Minibinder design against an NlpC/P60 family protein from Stappiaceae

The site on this Stappiaceae NlpC/P60 family protein poses a mixed chemical problem. A loop of glycine, proline and methionine lies beside two arginines and a histidine, so a binder has to cover nonpolar surface while accommodating charged and polar neighbours.

Target sequence: MSWSNDYIGIPFSEFGRTRSGCDCYGLAVLVYAEQLGMKLTSYAGDYVSCDERNELNGLFSSAIEIGPWTRVEGPALPFDIALFRIGPMAAHCGLVIKEGVMLHVQGEDQAKVESYQGGSWKHRLLGHYRHDGVVGRSHD

Starting binder, a helical design of 91 residues: SRLAKLRRRLRELFRSMARRAVEDEEIVREIMRMLESGEEPLYKVVEIIYMLAYDLKEATDDPEKRRELKEYMDELNEIHKEYDRIVDEEQ

Modelled complex:
């Protein structure tokens, strides 16, 4: 996947949306802007937290109001968001490169390509979400 | 088995929490049914109990009750982590 190679090694940065640092959603924001020319809603500095709130982690499962995401019922395609549980009220996301393989970044690591068809990510997978702007392009 | 032990740990923890903090007997019965039936993946039952504890904590200003519910939430988080460790290691 040639486009994903440009992002490998970007360090984790909470609320980061640039090549100098990204969080998990921030990496998707960066990639959509650079590869698709699409501006995703950014939440850097705005609204994840009050104490113990899970609003960012639930963003994609109820995303119609914040961004136009639709649950994927078929195979995952490039640029889909894969969403994973990482705690009782906490989630992680990765950007699909091809079915079963994602580009993602999480704390204490750098952006990397990783399979989620097995290992610890498979049983954590909650589902995939596709941006309505990408769906419109596919119909066109 | 390790999951069976973890399920017993969750059941005991929830019984403790229910005695101290949960007034709605129907909610207690439904959660106990989930724990006894085994139909739901264990992590889902942990998440349900965690959300209940969170909601109860946010509904009270009593610092003692808030501290107690936080302690249950911490224990639930450890059970959630242990579930993931068990599944990771058994793959």
């Amino acid at each position: 996947m040639s486009w994903s190679n440009d992002y490998i090694g970007i360090p984790f940065s909470e609320f980061g949306r640039t090549r100098s640092g990204c969080d998990c959603y921030g990496l998707a924001v960066l990639v959509y802007a650079e590869q698709l020319g699409m501006k995703l809603t950014s939440y850097a500095g705005d609204y994840v937290s009050c104490d113990e709130r899970n609003e960012l982690n639930g963003l994609f499962s109820s995303a119609i109001e914040i961004g136009p995401w639709t649950r994927v019922e078929g195979p995952a395609l490039p640029f889909d968001i894969a969403l994973f549980r990482i705690g009782p009220m906490a989630a992680h996301c990765g950007l699909v490169i091809k079915e079963g393989v994602m580009l993602h970044v999480q704390g204490e690591d750098q952006a990397k390509v990783e399979s989620y068809q097995g290992g610890s990510w498979k049983h954590r997978l909650l589902g995939h979400y596709r941006h309505d702007g990408v769906v419109g392009r596919s119909h066109d | 088995s390790r999951l069976a032990k973890l399920r017993r740990r969750l059941r005991e923890l929830f019984r403790s929490m229910a005695r101290r903090a949960v007034e709605d007997e129907e909610i207690v019965r439904e959660i106990m049914r989930m724990l006894e039936s085994g139909e739901e993946p264990l992590y889902k039952v942990v998440e349900i109990i965690y959300m209940l504890a969170y909601d109860l904590k946010e509904a009270t200003d009593d610092p003692e009750k808030r501290r107690e519910l936080k302690e249950y939430m911490d224990e639930l988080n450890e059970i959630h982590k242990e579930y993931d460790r068990i599944v990771d290691e058994e793959q």

All structures here are computed, and all effects on binding are predictions that no experiment has tested. At the start, binder helix 3 lies mainly against target Pro88 and Met89, while helix 4 runs past the same loop to target His123 and Arg124. Mutations are always in the binder, and each round builds on the best design so far.

Round 1. Tyr83Phe + Asp84Gln changes helix 4, where Tyr83 grazes target Arg85 and Asp84 forms salt bridges with target Arg85 and Arg124. If the pair is introduced, the predicted verdict is severe impairment. No reliable pose emerges, and the starting design stays. Losing the carboxylate between two arginines is a plausible cause, though the tyrosine hydroxyl goes too.

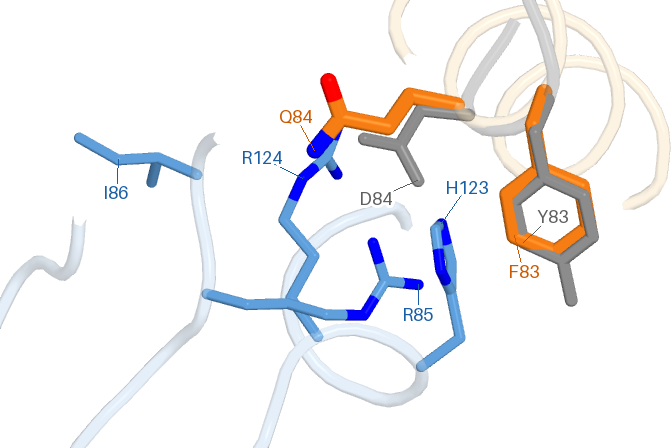
Tyr83Phe + Asp84Gln overlaid on the earlier pose, with old side chains gray, new ones orange, and target Arg85, Ile86, His123 and Arg124 blue. Only one of the repeated predictions is pictured each time, with dashes for its possible hydrogen bonds; some don't hold up in repeat predictions, and the text doesn't count them.

Round 2. Tyr54Met + His80Phe replaces a helix 3 ring resting on target Met89 and a helix 4 ring against target Gly87 and Pro88. The pair is likely to be very detrimental to binding and is dropped. The binder cannot be placed with confidence, perhaps for want of the broad Tyr54 ring or of a polar group at position 80.

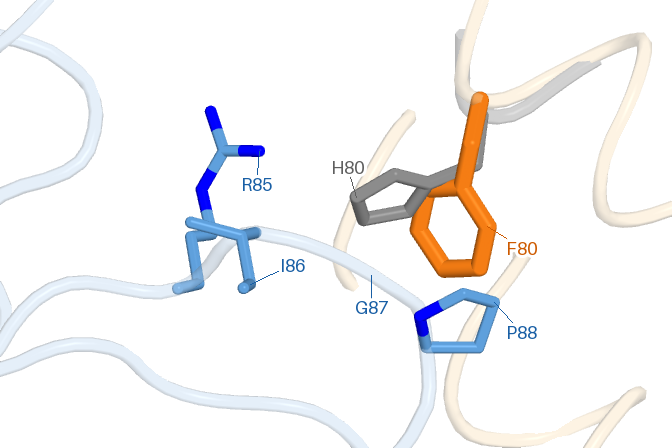
His80Phe overlaid on the earlier pose, near target Gly87 and Pro88.

Round 3. Met73Leu + Val87Ile alters helix 4, where Met73 brushes target Glu52 and Val87 leans on target His123. With these mutations, predicted binding appears greatly diminished, and neither is kept. No dependable complex results; the contacts do not explain so large an effect from such conservative changes.

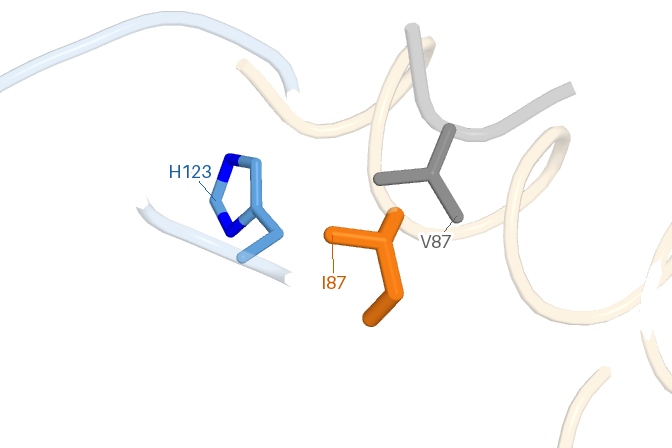
Val87Ile beside target His123.

Round 4. Lys57Gln + Lys70Glu removes two lysines that meet target Glu52, the first through a salt bridge from helix 3, the second through packing from helix 4. The pair appears to impair modelled binding severely and is discarded. The pose becomes uncertain, plausibly because an acidic target residue now faces repulsion in place of attraction.

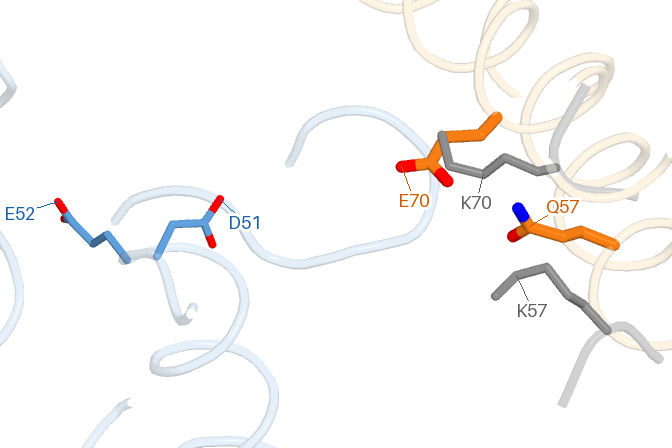
Lys57Gln + Lys70Glu with target Asp51 and Glu52.

Round 5. Tyr43Trp + Val87Met enlarges a helix 3 residue lying on target Arg85 and a helix 4 residue lying on target His123. When both are introduced, the predicted complex is tighter, and this becomes the best design so far. Trp43 keeps the Arg85 contact and also reaches target Leu126, while Met87 stays on His123. The larger indole may bury more nonpolar surface, but either mutation could contribute.

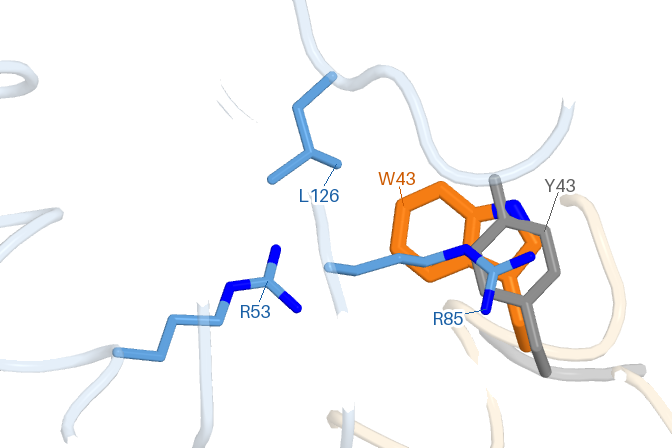
Tyr43Trp with target Arg53, Arg85 and Leu126.

Round 6. Trp43Leu + Asp88Gln exchanges that indole along with a helix 4 aspartate, which hydrogen-bonds to target His123 and pairs with target Arg124. The computed verdict is a large loss of binding, so Trp43 and Asp88 remain. No trustworthy pose is found. Leucine probably covers less surface, and glutamine cannot supply a salt bridge.

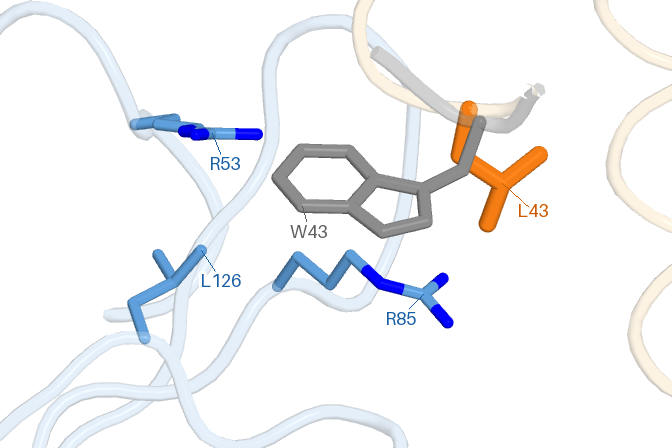
Trp43Leu overlaid on the earlier pose, near target Arg85 and Leu126.

Round 7. Asn77Leu + Asp84Ser changes a helix 4 asparagine that skims target Pro88 and the aspartate bridging target Arg85 and Arg124. The pair is expected to be highly detrimental to binding and is set aside. The binder's placement is unresolved; serine is presumably too short, as well as uncharged, to engage both arginines.

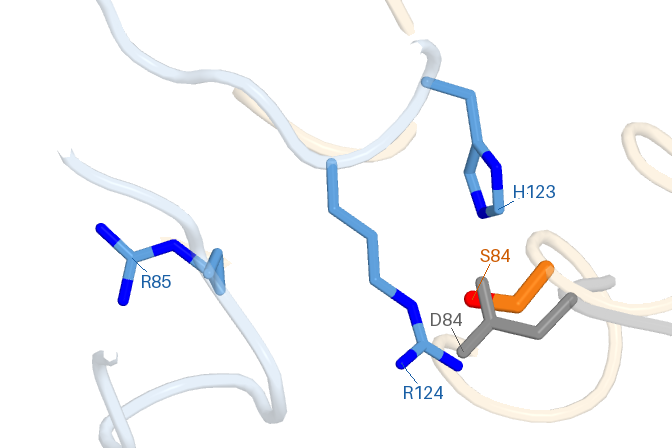
Asp84Ser with target Arg85, His123 and Arg124.

Round 8. Tyr50Asp + Tyr83Asn removes two rings, Tyr50 on helix 3 covering target Pro88 and Met89, and Tyr83 now resting on target Arg85. In their absence, modelled binding appears sharply diminished, and both tyrosines stay. No convincing pose remains. Small polar side chains probably substitute poorly for flat rings, especially where a charge would meet a nonpolar loop.

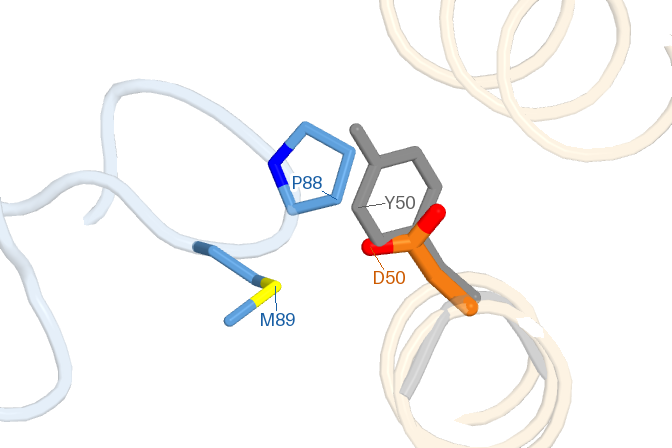
Tyr50Asp overlaid on the earlier pose, near target Pro88 and Met89.

Round 9. Tyr54Met + Asp84Asn changes the ring on target Met89 and the aspartate between the target arginines. The combination appears to impair predicted binding heavily and is dropped. It yields no reliable interface. Asparagine nearly matches aspartate in shape, which suggests that charge matters, but Tyr54Met also features in the round 2 loss and could be responsible.

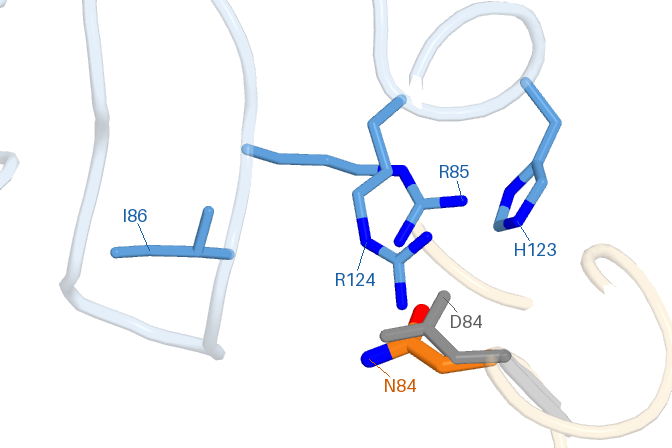
Asp84Asn overlaid on the earlier pose, near target Arg85 and Arg124.

Round 10. Asn77Arg + Asp88Gly alters a light contact with target Pro88 and the polar links to target His123 and Arg124. When the pair is introduced, the computed complex is far weaker, and the design is not kept. Its pose is uncertain. Glycine removes those links and may loosen helix 4, while arginine adds positive charge near a basic surface.

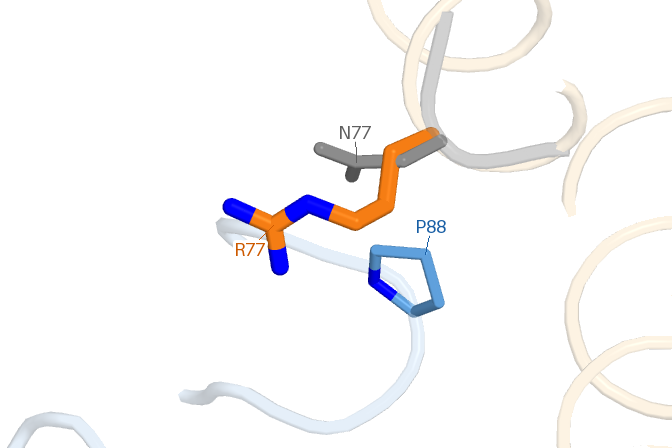
Asn77Arg overlaid on the earlier pose, near target Pro88.

Round 11. Asp84Val + Asp88Glu changes both binder aspartates that pair with target Arg124. If both are replaced, the predicted verdict is major impairment, so they are retained. No firm pose emerges. Valine cannot form salt bridges, and glutamate, though still acidic, may hold its charge too far out.

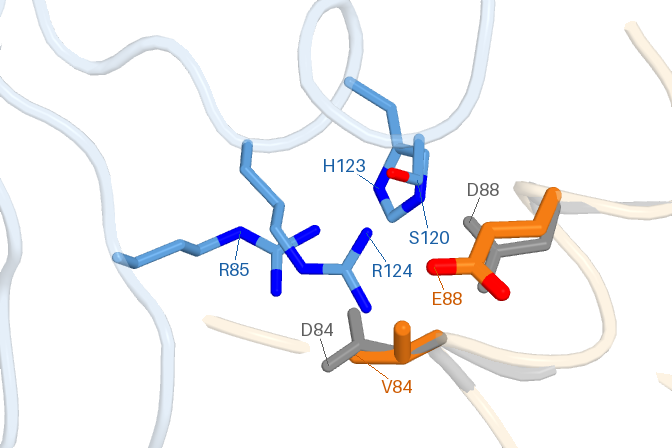
Asp84Val + Asp88Glu overlaid on the earlier pose, near target Arg85, His123 and Arg124.

Round 12. Met51Leu + His80Thr changes a helix 3 methionine touching target Met89 and the histidine against target Gly87 and Pro88. Relative to the best design so far, the pair is likely to be detrimental to binding, and it is dropped. Both new residues keep the same partners, so the contacts alone do not explain the decline. Shorter, branched side chains may fit the loop less closely.

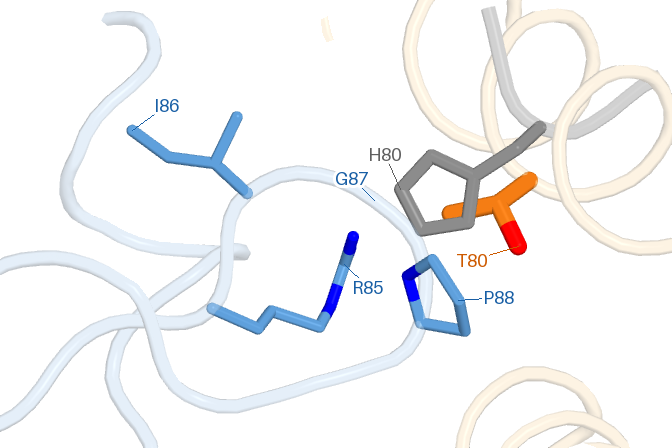
His80Thr with target Arg85, Gly87 and Pro88.

Round 13. Met51Arg + Asn77Gln replaces the methionine on target Met89 and the asparagine at the edge of target Pro88. With this pair, predicted binding appears enhanced, and both mutations are carried forward. Arg51 still lies against Met89, and Gln77 now makes fuller contact with Pro88. Glutamine's extra methylene may supply the reach, while arginine's aliphatic stem may stand in for methionine; their contributions are not separated.

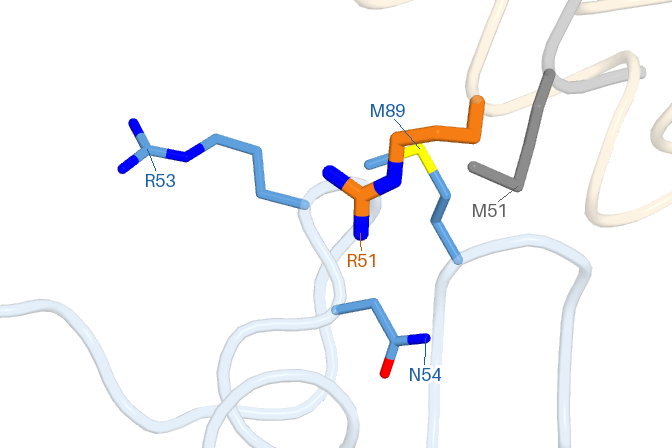
Met51Arg with target Arg53, Asn54 and Met89.

Round 14. Glu47Met + His80Trp changes two residues touching target Pro88, one from helix 3 and one from helix 4. The pair appears to impair computed binding greatly and is discarded. The binder has no well-defined placement. Tryptophan may be too bulky against the loop, or the glutamate's charge may be missed.

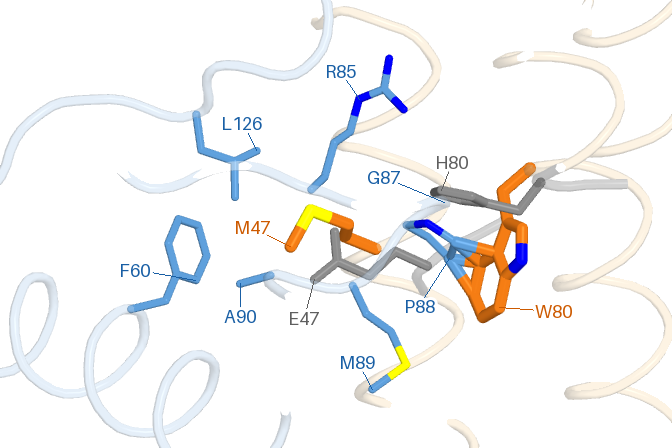
Glu47Met + His80Trp with target Arg85, Gly87, Pro88 and Met89.

Round 15. Gln77Met + Asp84Gln exchanges the glutamine on target Pro88 and the aspartate paired with target Arg85 and Arg124. When they are exchanged, the modelled complex is much weaker, and neither change is kept. No secure pose is found. Asp84Gln also accompanies the loss in round 1, which strengthens the inference that an amide cannot replace this acid.

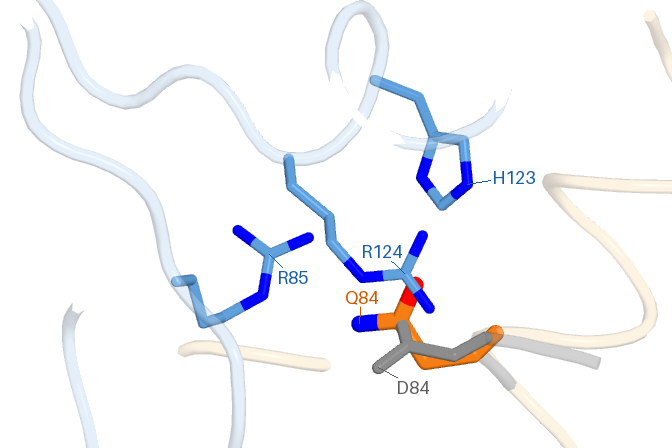
Asp84Gln with target Arg85, His123 and Arg124.

Round 16. Glu36Arg + His80Tyr changes a helix 2 residue with no lasting target contact and the histidine on target Gly87 and Pro88. The predicted verdict is a large improvement, making this the best design so far. Tyr80 preserves the packing and adds hydrogen bonds to target Arg85 and the Gly87 backbone. A ring tipped with a hydroxyl plausibly suits this spot in a way that phenylalanine, threonine and tryptophan do not. Arg36 gains no steady contact, although an indirect contribution cannot be excluded.

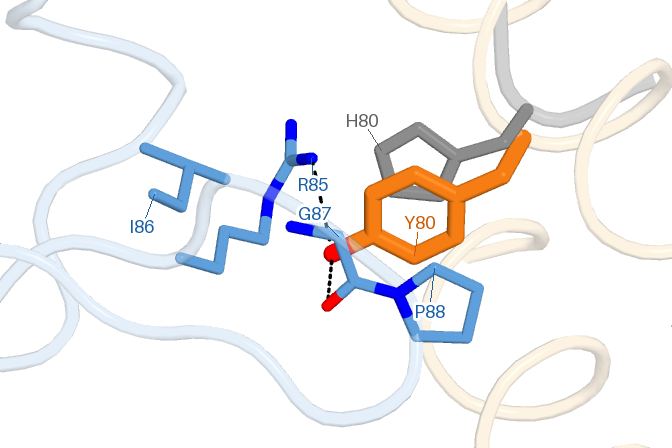
His80Tyr with target Arg85, Gly87 and Pro88.

Round 17. Glu47Leu + Gln91Tyr replaces the glutamate on target Pro88 and the binder's terminal residue, which rests on target Gly119 and His123. The pair is expected to be strongly detrimental to binding and is dropped. Leu47 still meets Pro88, but Tyr91 only grazes target Gly118 and Gly119. Elsewhere, binder Tyr54 loses target Met89, and binder Tyr80 loses its bond to the target Gly87 backbone, suggesting a shift across the interface.

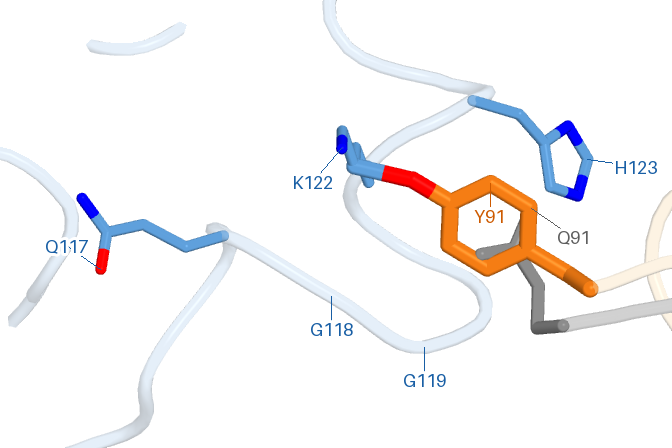
Gln91Tyr with target Gly118, Gly119 and His123.

Round 18. Asp84Phe + Met87Arg changes the aspartate between the target arginines and the methionine on target His123. With both present, computed binding appears far poorer, and neither is kept. No credible pose results, plausibly because the pair removes an acid and adds bulk and positive charge beside a basic patch.

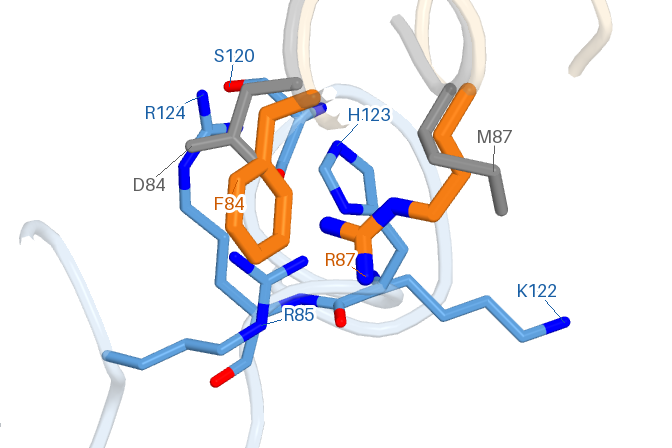
Asp84Phe + Met87Arg overlaid on the earlier pose, near target Arg85, His123 and Arg124.

The best design overall comes from round 16 and carries Glu36Arg + Tyr43Trp + Met51Arg + Asn77Gln + His80Tyr + Val87Met. It is predicted to bind far better than the start, and its interface is modelled with confidence.

Final sequence: SRLAKLRRRLRELFRSMARRAVEDEEIVREIMRMLRSGEEPLWKVVEIIYRLAYDLKEATDDPEKRRELKEYMDELQEIYKEYDRIMDEEQ

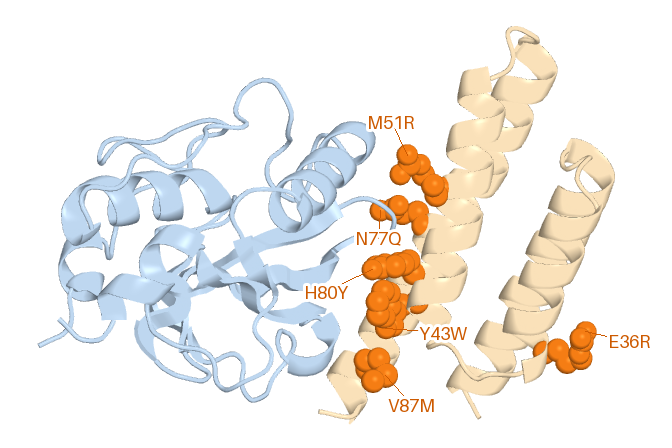
The whole final complex, with the target pale blue, the binder pale orange and side chains that differ from the start as orange spheres.

Because every mutation is tried in a pair, preferences at single positions remain inferences. Against the target's basic patch, the predictions favor short acidic side chains: binder Asp84 between target Arg85 and Arg124, and binder Asp88 at target His123 and Arg124. Around target Pro88 and Met89, they favor the binder's Tyr50 and Tyr54 rings, flanked by the long polar side chains of Glu47, Arg51 and Gln77. Binder Tyr80 joins the two regions by packing on the loop while hydrogen-bonding to its backbone and to target Arg85. Binder Trp43 and Tyr83 lay further rings against that arginine, and the flexible Met87 and Gln91 cover target His123.

The predictions disfavor designs that neutralize either aspartate, trade interface rings for smaller side chains, or make binder position 47 nonpolar. What they favor overall is aromatic cover for the loop, with acids and a hydroxyl placed to meet the arginines beside it.